# Editing a minibinder against Bacteroidia ferritin

The target was ferritin from Bacteroidia.

Target sequence: MLNKNVEKALIAQIEKEGYSANLYLAMASWAESNGMAGIAEWFYAQAAEENQHMMKFVYYINERGGHAIIPGFDKPPTKFEGVKKVFEQSLEHERSVSASINNIVEICLAEKDFSTHNWIQWFIAEQIEEEASVQAIIDKLNMIGDGSIYLFDRDIMSMRNAAGTAE

Starting binder: MFKTLILEFEGKKYRLIARKYGDLVLALIMPKDSKGIENGAFLYIKNGKVIAVFQFDKDFDYEKILKELEEKAKTDEKAKKFFEFLR

Predicted structure:
Amino acid sequence: MLNKNVEKALIAQIEKEGYSANLYLAMASWAESNGMAGIAEWFYAQAAEENQHMMKFVYYINERGGHAIIPGFDKPPTKFEGVKKVFEQSLEHERSVSASINNIVEICLAEKDFSTHNWIQWFIAEQIEEEASVQAIIDKLNMIGDGSIYLFDRDIMSMRNAAGTAE
Amino acid sequence: MFKTLILEFEGKKYRLIARKYGDLVLALIMPKDSKGIENGAFLYIKNGKVIAVFQFDKDFDYEKILKELEEKAKTDEKAKKFFEFLR
């Protein structure tokens, strides 16, 4: 049986993960509407992954005898200022998600919910990988400077397996 | 602050990511070609010692990867910097 403070924090994370999916979907749609098929595909894949993250919280809460409450979600931005800015926004967003997951860890420890603390470690590790992947993309964009976005767009999907790093 | 490394061992490549949280180093080790973190292991390191392990794949031998990292740190500057970051 979940502690009520732990359950509340996990329910709040459903909203955070679901918003992440919609944010990345908005970025994907923007990239596609601007002719950047590779960048769009990258963000479509991110949106799908974030939906899977949201579902993991839903299933866990219900499995532990809680009630996963599904919230409404805020509207994501409709305008984006360019490729580098979009990835910088993504990194800032991932840092916010990381902070919310760290808060869940603090609540688990305060409430001595060691089972949930063990379960949440997957998300701690996932956020480390997510932030590293986006940072690697930003580093690549910084190296390119005003160079060819066309080549970056062509090549970005190969970077997903290398966590956003080129070999 | 974090560090990343690609490490080759027995013809396979592995992705290592480490980040500091206060006096802890949190390290993720996984096959480079894995779809996600499901094929790897996640480590808590304090004072150079692994104090907790979360194996997402029970068959993943993270200890062999750490031994290879230590060996490669003797001759490879990137491996050395990563190894020292874990300490």

Every structure and binding outcome here was computed rather than measured.

## Ile37→Leu

The binder's Ile37, in a loop, lay against the target's Trp122, Ala125, Glu126 and Glu129. With leucine there, predicted engagement was greatly impaired. No reliable bound structure emerged, and the edit was dropped. Leucine matches isoleucine in size but branches farther from the backbone, so shape may have mattered here.

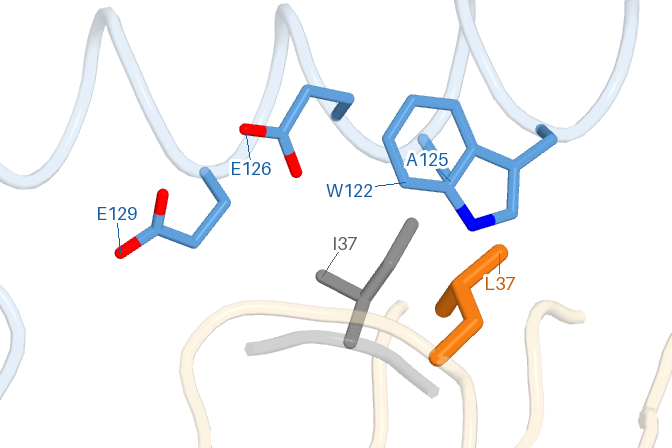
Ile37→Leu overlaid on the earlier pose near Trp122 and Glu129, with the old side chain gray, the new one orange and target residues blue. Dashes in these pictures mark polar contacts in a single prediction; the text goes by what most predictions agree on, which may be fewer bonds.

## Phe2→Trp/Leu26→Met/Leu28→Lys

Phe2, on the binder's first strand, touched the target's Ala132 and Gln135, while Leu26 and Leu28, on the third, met its Ile128 and Glu129 respectively. The predicted change in binding was a large decrease. The variant could not be placed with confidence and was discarded. Lysine may have disrupted a hydrophobic patch, but the edits could not be separated.

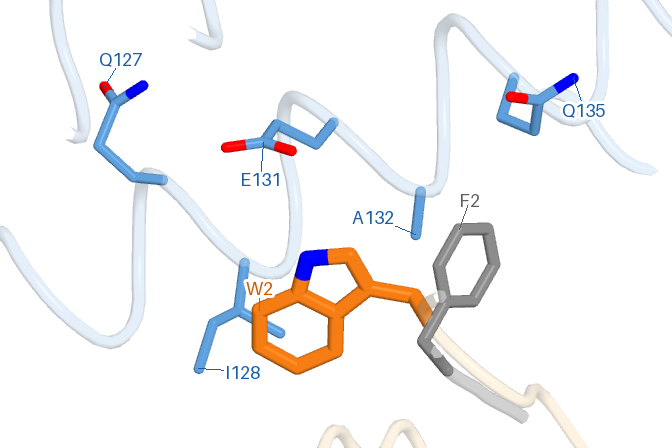
Phe2→Trp overlaid on the earlier pose near the target's Ala132 and Gln135.

## Arg15→Ser/Tyr21→Gln/Glu38→Leu

On the binder's second strand, Arg15 formed a salt bridge with the target's Glu129 and a hydrogen bond to its Ser133, while Tyr21 grazed its Asn102 and Ile128. The binder's loop residue Glu38 hydrogen-bonded to the target's Trp122. Once these edits were made, the modelled interaction was severely undermined. No dependable pose remained, possibly because several polar links went at once, so the starting design stood.

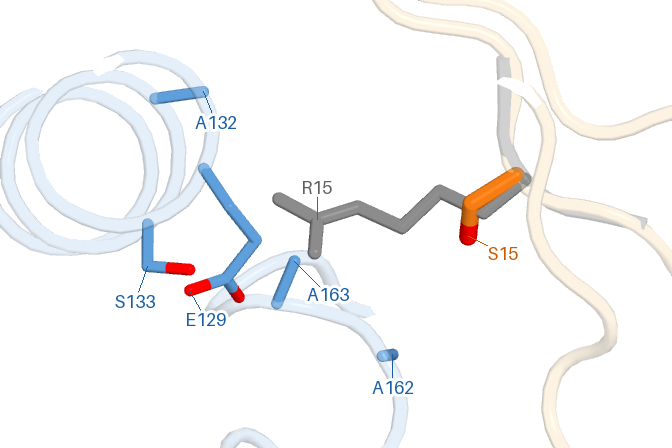
Arg15→Ser overlaid on the earlier pose near the target's Glu129 and Ser133.

## Phe42→Leu

Phe42, on the binder's fourth strand, rested on the target's Ile124, Ala125 and Ile128. Leucine appeared to improve predicted binding, and this became the best design so far. Leu42 kept only Ile124 and Ala125, but the binder's Leu28 now reached Ala125 and its Phe56 reached the target's Gln121. A smaller hydrophobic side chain probably let its neighbors settle against the helix.

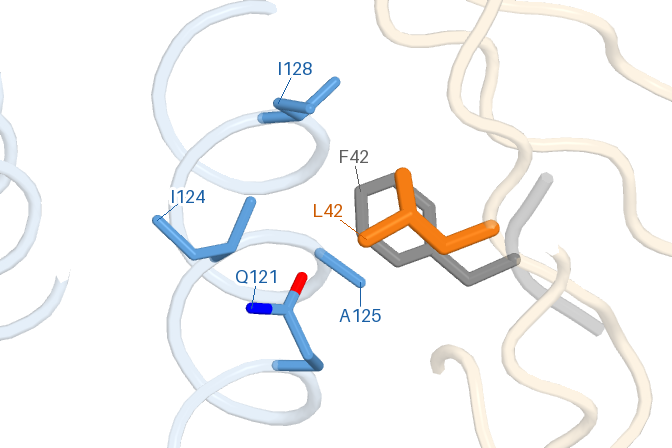
Phe42→Leu beside the target's Ile124, Ala125 and Ile128.

## Lys32→Gln/Ile37→Gln/Tyr44→His

The binder's loop residue Lys32 now touched the target's Ala163, Ile37 retained its original partners, and Tyr44, on the fourth strand, packed against and hydrogen-bonded to the target's Gln121. With these edits, engagement was expected to weaken, so they were dropped.

Gln32 only brushed the target's tail. Gln37 hydrogen-bonded to the backbone of Trp122 but lost Glu129, which the binder's Met30 picked up. His44 kept the hydrogen bond without the packing. The added polar link perhaps failed to repay the lost nonpolar contact.

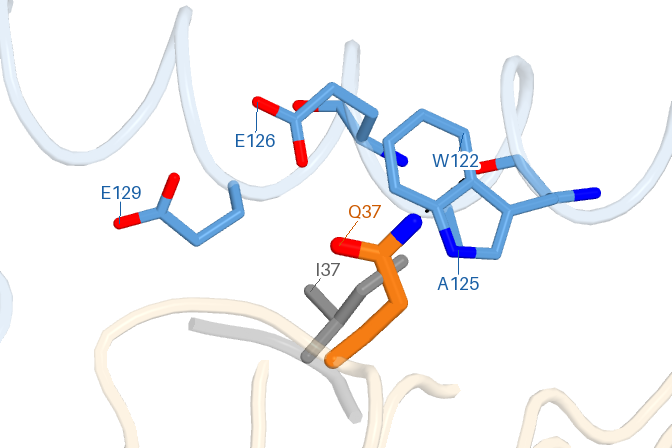
Ile37→Gln beside the target's Trp122, Ala125, Glu126 and Glu129.

## Phe2→Leu

In the best design so far, the binder's Phe2 barely reached the target's Ala132. The computed change in binding was negligible. Leu2 packed against the target's Glu131 and Ala132, but this position probably contributed little with either side chain, and Phe2 stayed.

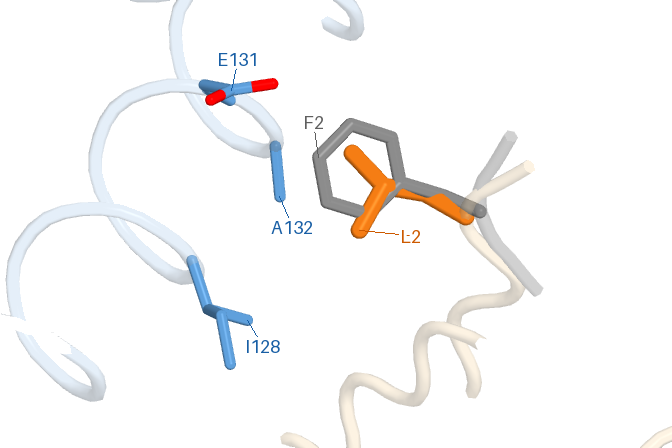
Phe2→Leu beside the target's Glu131 and Ala132.

## Leu28→Arg/Phe54→Thr/Phe56→Thr

The binder's Leu28 covered the target's Ala125, Ile128 and Glu129. Phe54, on its fifth strand, met the target's Gln121, and Phe56, in the following loop, met Gln121, Trp122 and Ala125. Once all three were replaced, the predicted interaction was far weaker. No trustworthy complex was found, and the edits were dropped. Exchanging three hydrophobic side chains for charged or small polar ones likely removed too much packing.

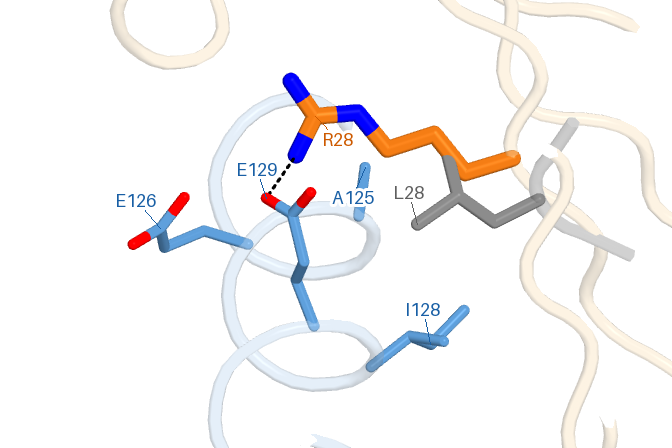
Leu28→Arg overlaid on the earlier pose near the target's Ala125, Ile128 and Glu129.

## Tyr21→Gln/Met30→Lys/Ile37→Val

The binder's Tyr21 skimmed the target's Asn102, and its third-strand Met30 skimmed Glu129. Ile37 still spanned the target's Trp122, Ala125, Glu126 and Glu129. The combination appeared to improve modelled binding and became the best design so far.

Gln21 hydrogen-bonded to Asn102, Lys30 formed a salt bridge with Glu129, and Val37 kept Trp122 and Ala125. Elsewhere in the binder, Arg19 gained contact with the target's Ile128, Arg15 gave up its bridge to Glu129, and Leu28 left Ala125 and Glu129. Turning marginal contacts into matched polar pairs plausibly helped, though no edit could be credited alone.

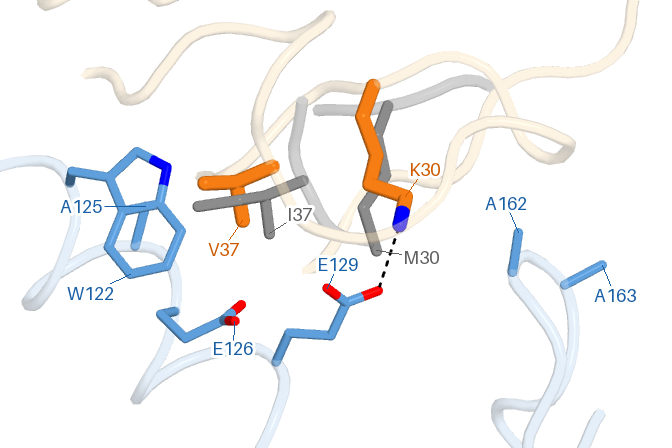
Ile37→Val and Met30→Lys near the target's Trp122, Ala125 and Glu129.

## Gly36→Asn/Val37→Phe/Phe56→Val

The binder's loop residue Gly36 lay just within reach of the target's Glu126 and Glu129, while Val37 and Phe56 shared the target's Trp122 and Ala125, with Phe56 also on Gln121. With these edits, predicted engagement was impaired, and they were set aside.

Asn36 touched Trp122, and Phe37 added a backbone hydrogen bond to Glu126, but Val56 hardly reached Trp122. The binder's Arg15 regained its bridge to Glu129, while its Glu38 stopped packing on Trp122 and its Lys32 lost a bridge to the target's Glu167. Thinner coverage from position 56 was one likely cost.

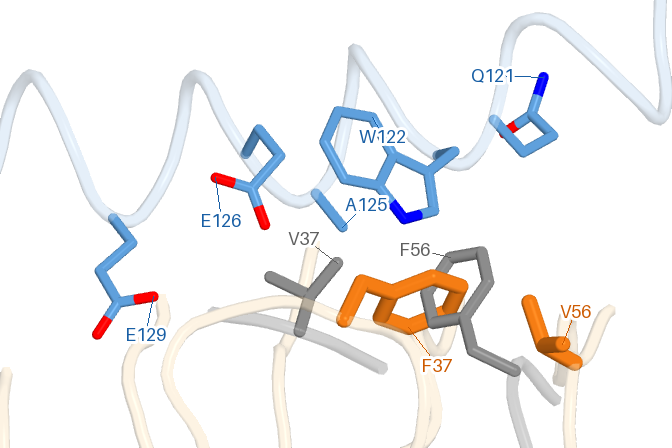
Val37→Phe and Phe56→Val near the target's Gln121, Trp122 and Ala125.

## Arg19→Lys

Arg19, on the binder's second strand, leaned on the target's Ile128 and formed a salt bridge with its Glu131. The forecast was for essentially unchanged binding. Lys19 kept the bridge without the packing, suggesting that charge was the more useful feature. Arg19 was retained.

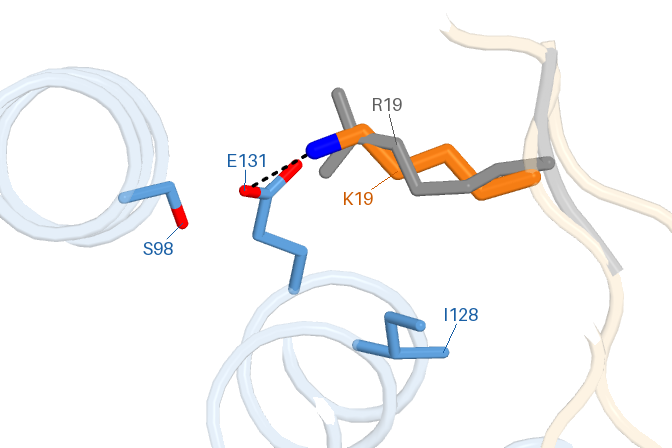
Arg19→Lys beside the target's Ile128 and Glu131.

## Arg19→His/Gln21→Tyr/Ser34→Met

The binder's Arg19 and Gln21 paired with the target's Glu131 and Asn102 respectively, while its loop residue Ser34 had no stable partner. Once these edits were made, the computed interaction was undermined, and they were dropped.

His19, shorter and mostly uncharged, scarcely touched Glu131. Tyr21 made no lasting contact, and Met34 merely grazed the target's Ala162. Small packing gains elsewhere apparently did not offset the lost salt bridge and hydrogen bond.

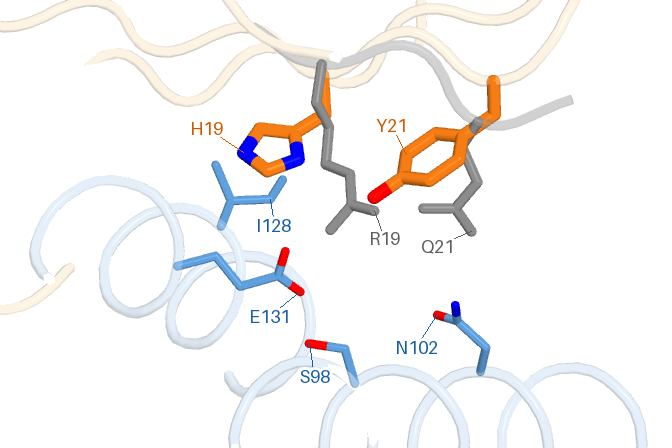
Arg19→His and Gln21→Tyr near the target's Asn102 and Glu131.

## Arg15→Lys

The binder's Arg15 now rested on Thr165 in the target's tail. Lysine appeared to have no real effect on predicted binding and was not adopted. It only brushed the target's Glu129 and tail. With Lys30 serving Glu129, position 15 was probably secondary.

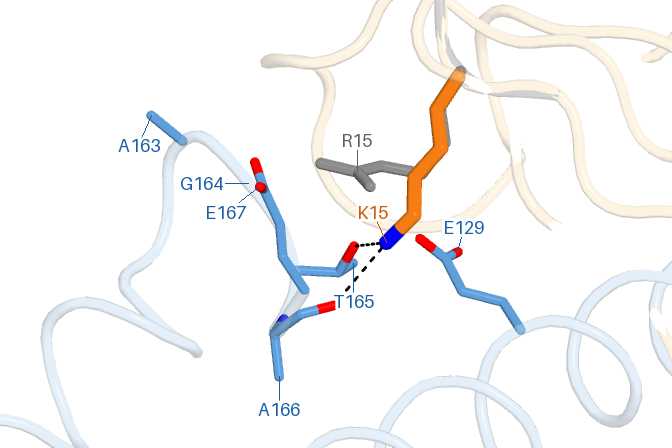
Arg15→Lys beside the target's Glu129 and Thr165.

## Lys32→Arg

The binder's Lys32 formed a salt bridge with the target's terminal Glu167. With arginine there, engagement was expected to be preserved. Arg32 made the same bridge, so either positive side chain seemed adequate, and Lys32 stayed.

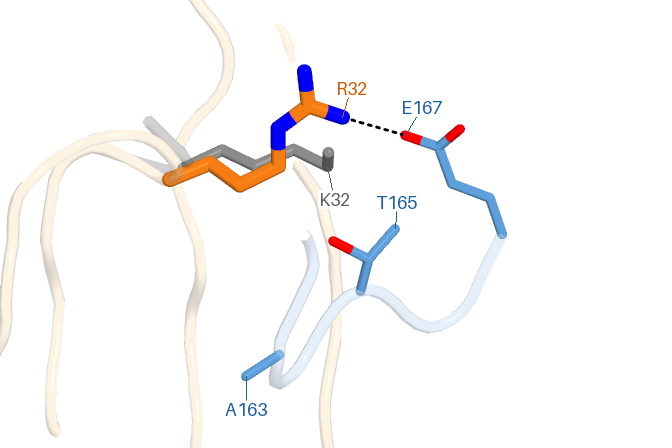
Lys32→Arg beside the target's Thr165 and Glu167.

## Val37→Ile

The binder's Val37 sat against the target's Trp122 and Ala125. Computed binding hardly changed, and valine was kept. Ile37 also reached the target's Glu126 and Glu129, with no evident benefit. Both residues branch next to the backbone, unlike the leucine, glutamine and phenylalanine tried here, which may explain their fit. The tie also suggested that the earlier gain owed more to Gln21, Lys30 or both than to Val37.

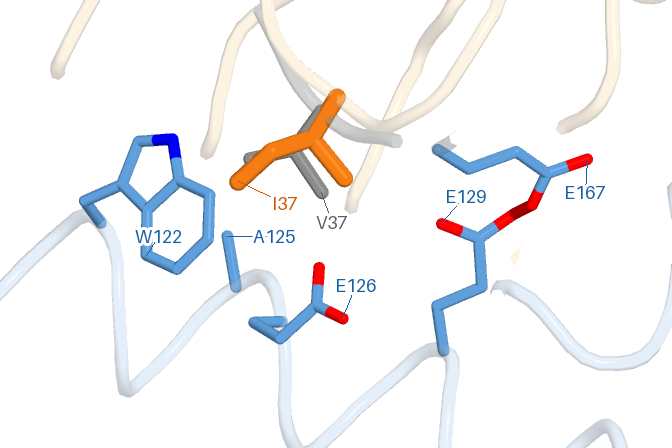
Val37→Ile beside the target's Trp122, Ala125, Glu126 and Glu129.

## Phe54→Tyr

The binder's Phe54 lay against the target's His117 and Gln121. Once the edit was made, the modelled interaction stayed about level. Tyr54 kept both contacts, suggesting that the shared ring did the work, although the binder's Lys32 lost its bridge to the target's Glu167. Phe54 remained.

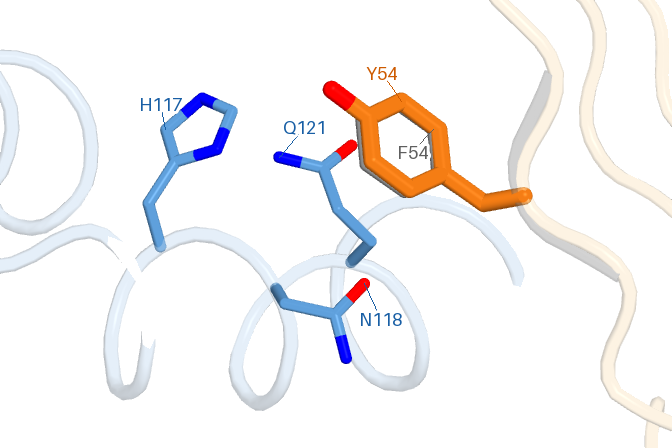
Phe54→Tyr beside the target's His117 and Gln121.

## Ile17→Phe/Leu26→Ile/Asp33→Phe

Ile17, on the binder's second strand, covered the target's Ile128, Glu129 and Ala132. The binder's Leu26 also met Ile128, and its loop residue Asp33 skimmed the target's Ala162 and Ala163. These edits appeared to impair predicted binding and were dropped.

Phe17 and Ile26 kept the same partners, Phe33 packed against the target's Thr165 and Ala166, and the binder's Leu28 regained the target's Ala125. The contacts did not explain the decline.

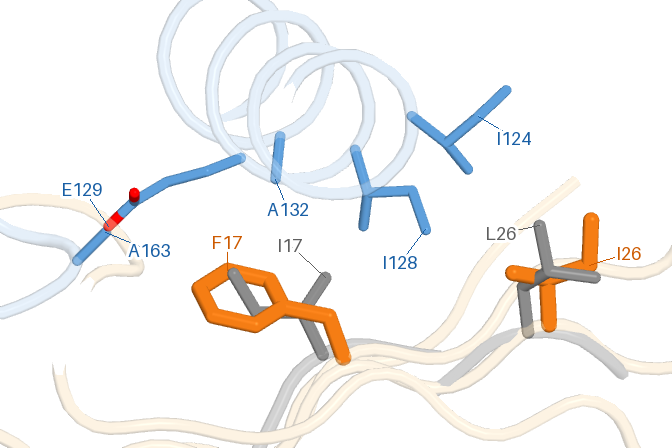
Ile17→Phe and Leu26→Ile near the target's Ile128, Glu129 and Ala132.

## What this target wants from a binder

The best design overall carried Tyr21→Gln/Met30→Lys/Ile37→Val/Phe42→Leu. It had a confidently modelled interface and was predicted to bind far better than the start.

Its sequence: MFKTLILEFEGKKYRLIARKQGDLVLALIKPKDSKGVENGALLYIKNGKVIAVFQFDKDFDYEKILKELEEKAKTDEKAKKFFEFLR

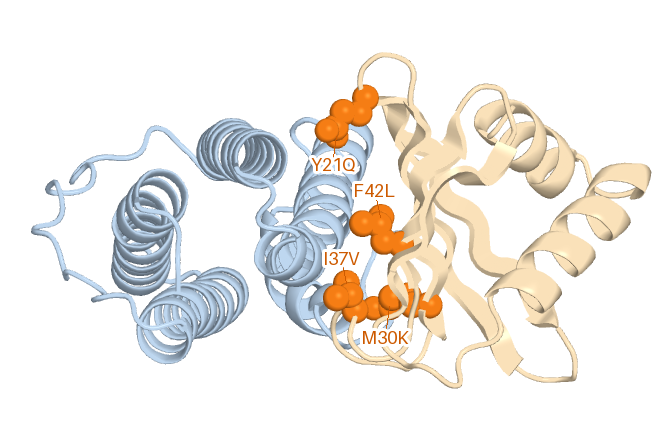
The whole complex, with the target pale blue, the binder pale orange and side chains that differ from the start as orange spheres.

The predictions favored hydrophobic coverage of the target's helical surface from His117 to Ala132. On the binder, that meant leucine over phenylalanine at 42, valine or isoleucine at 37, and an aromatic ring at 54. The best design also retained Ile17 and Leu26 against the target's Ile128, and Tyr44 and Phe56 against its Gln121, though none was tested alone.

Around this patch, the predictions favored matched polar partners: the binder's Gln21 for the target's Asn102, Lys30 for Glu129, arginine or lysine at 19 for Glu131, and Glu38 for Trp122. Binder positions 2, 15 and 32 tolerated conservative swaps.

The clearest single edit to avoid was leucine at binder position 37. Combinations that put a positive charge at 28, shrank Phe56 or removed several polar links were also predicted to bind worse, and extra contacts alone were no guarantee of improvement.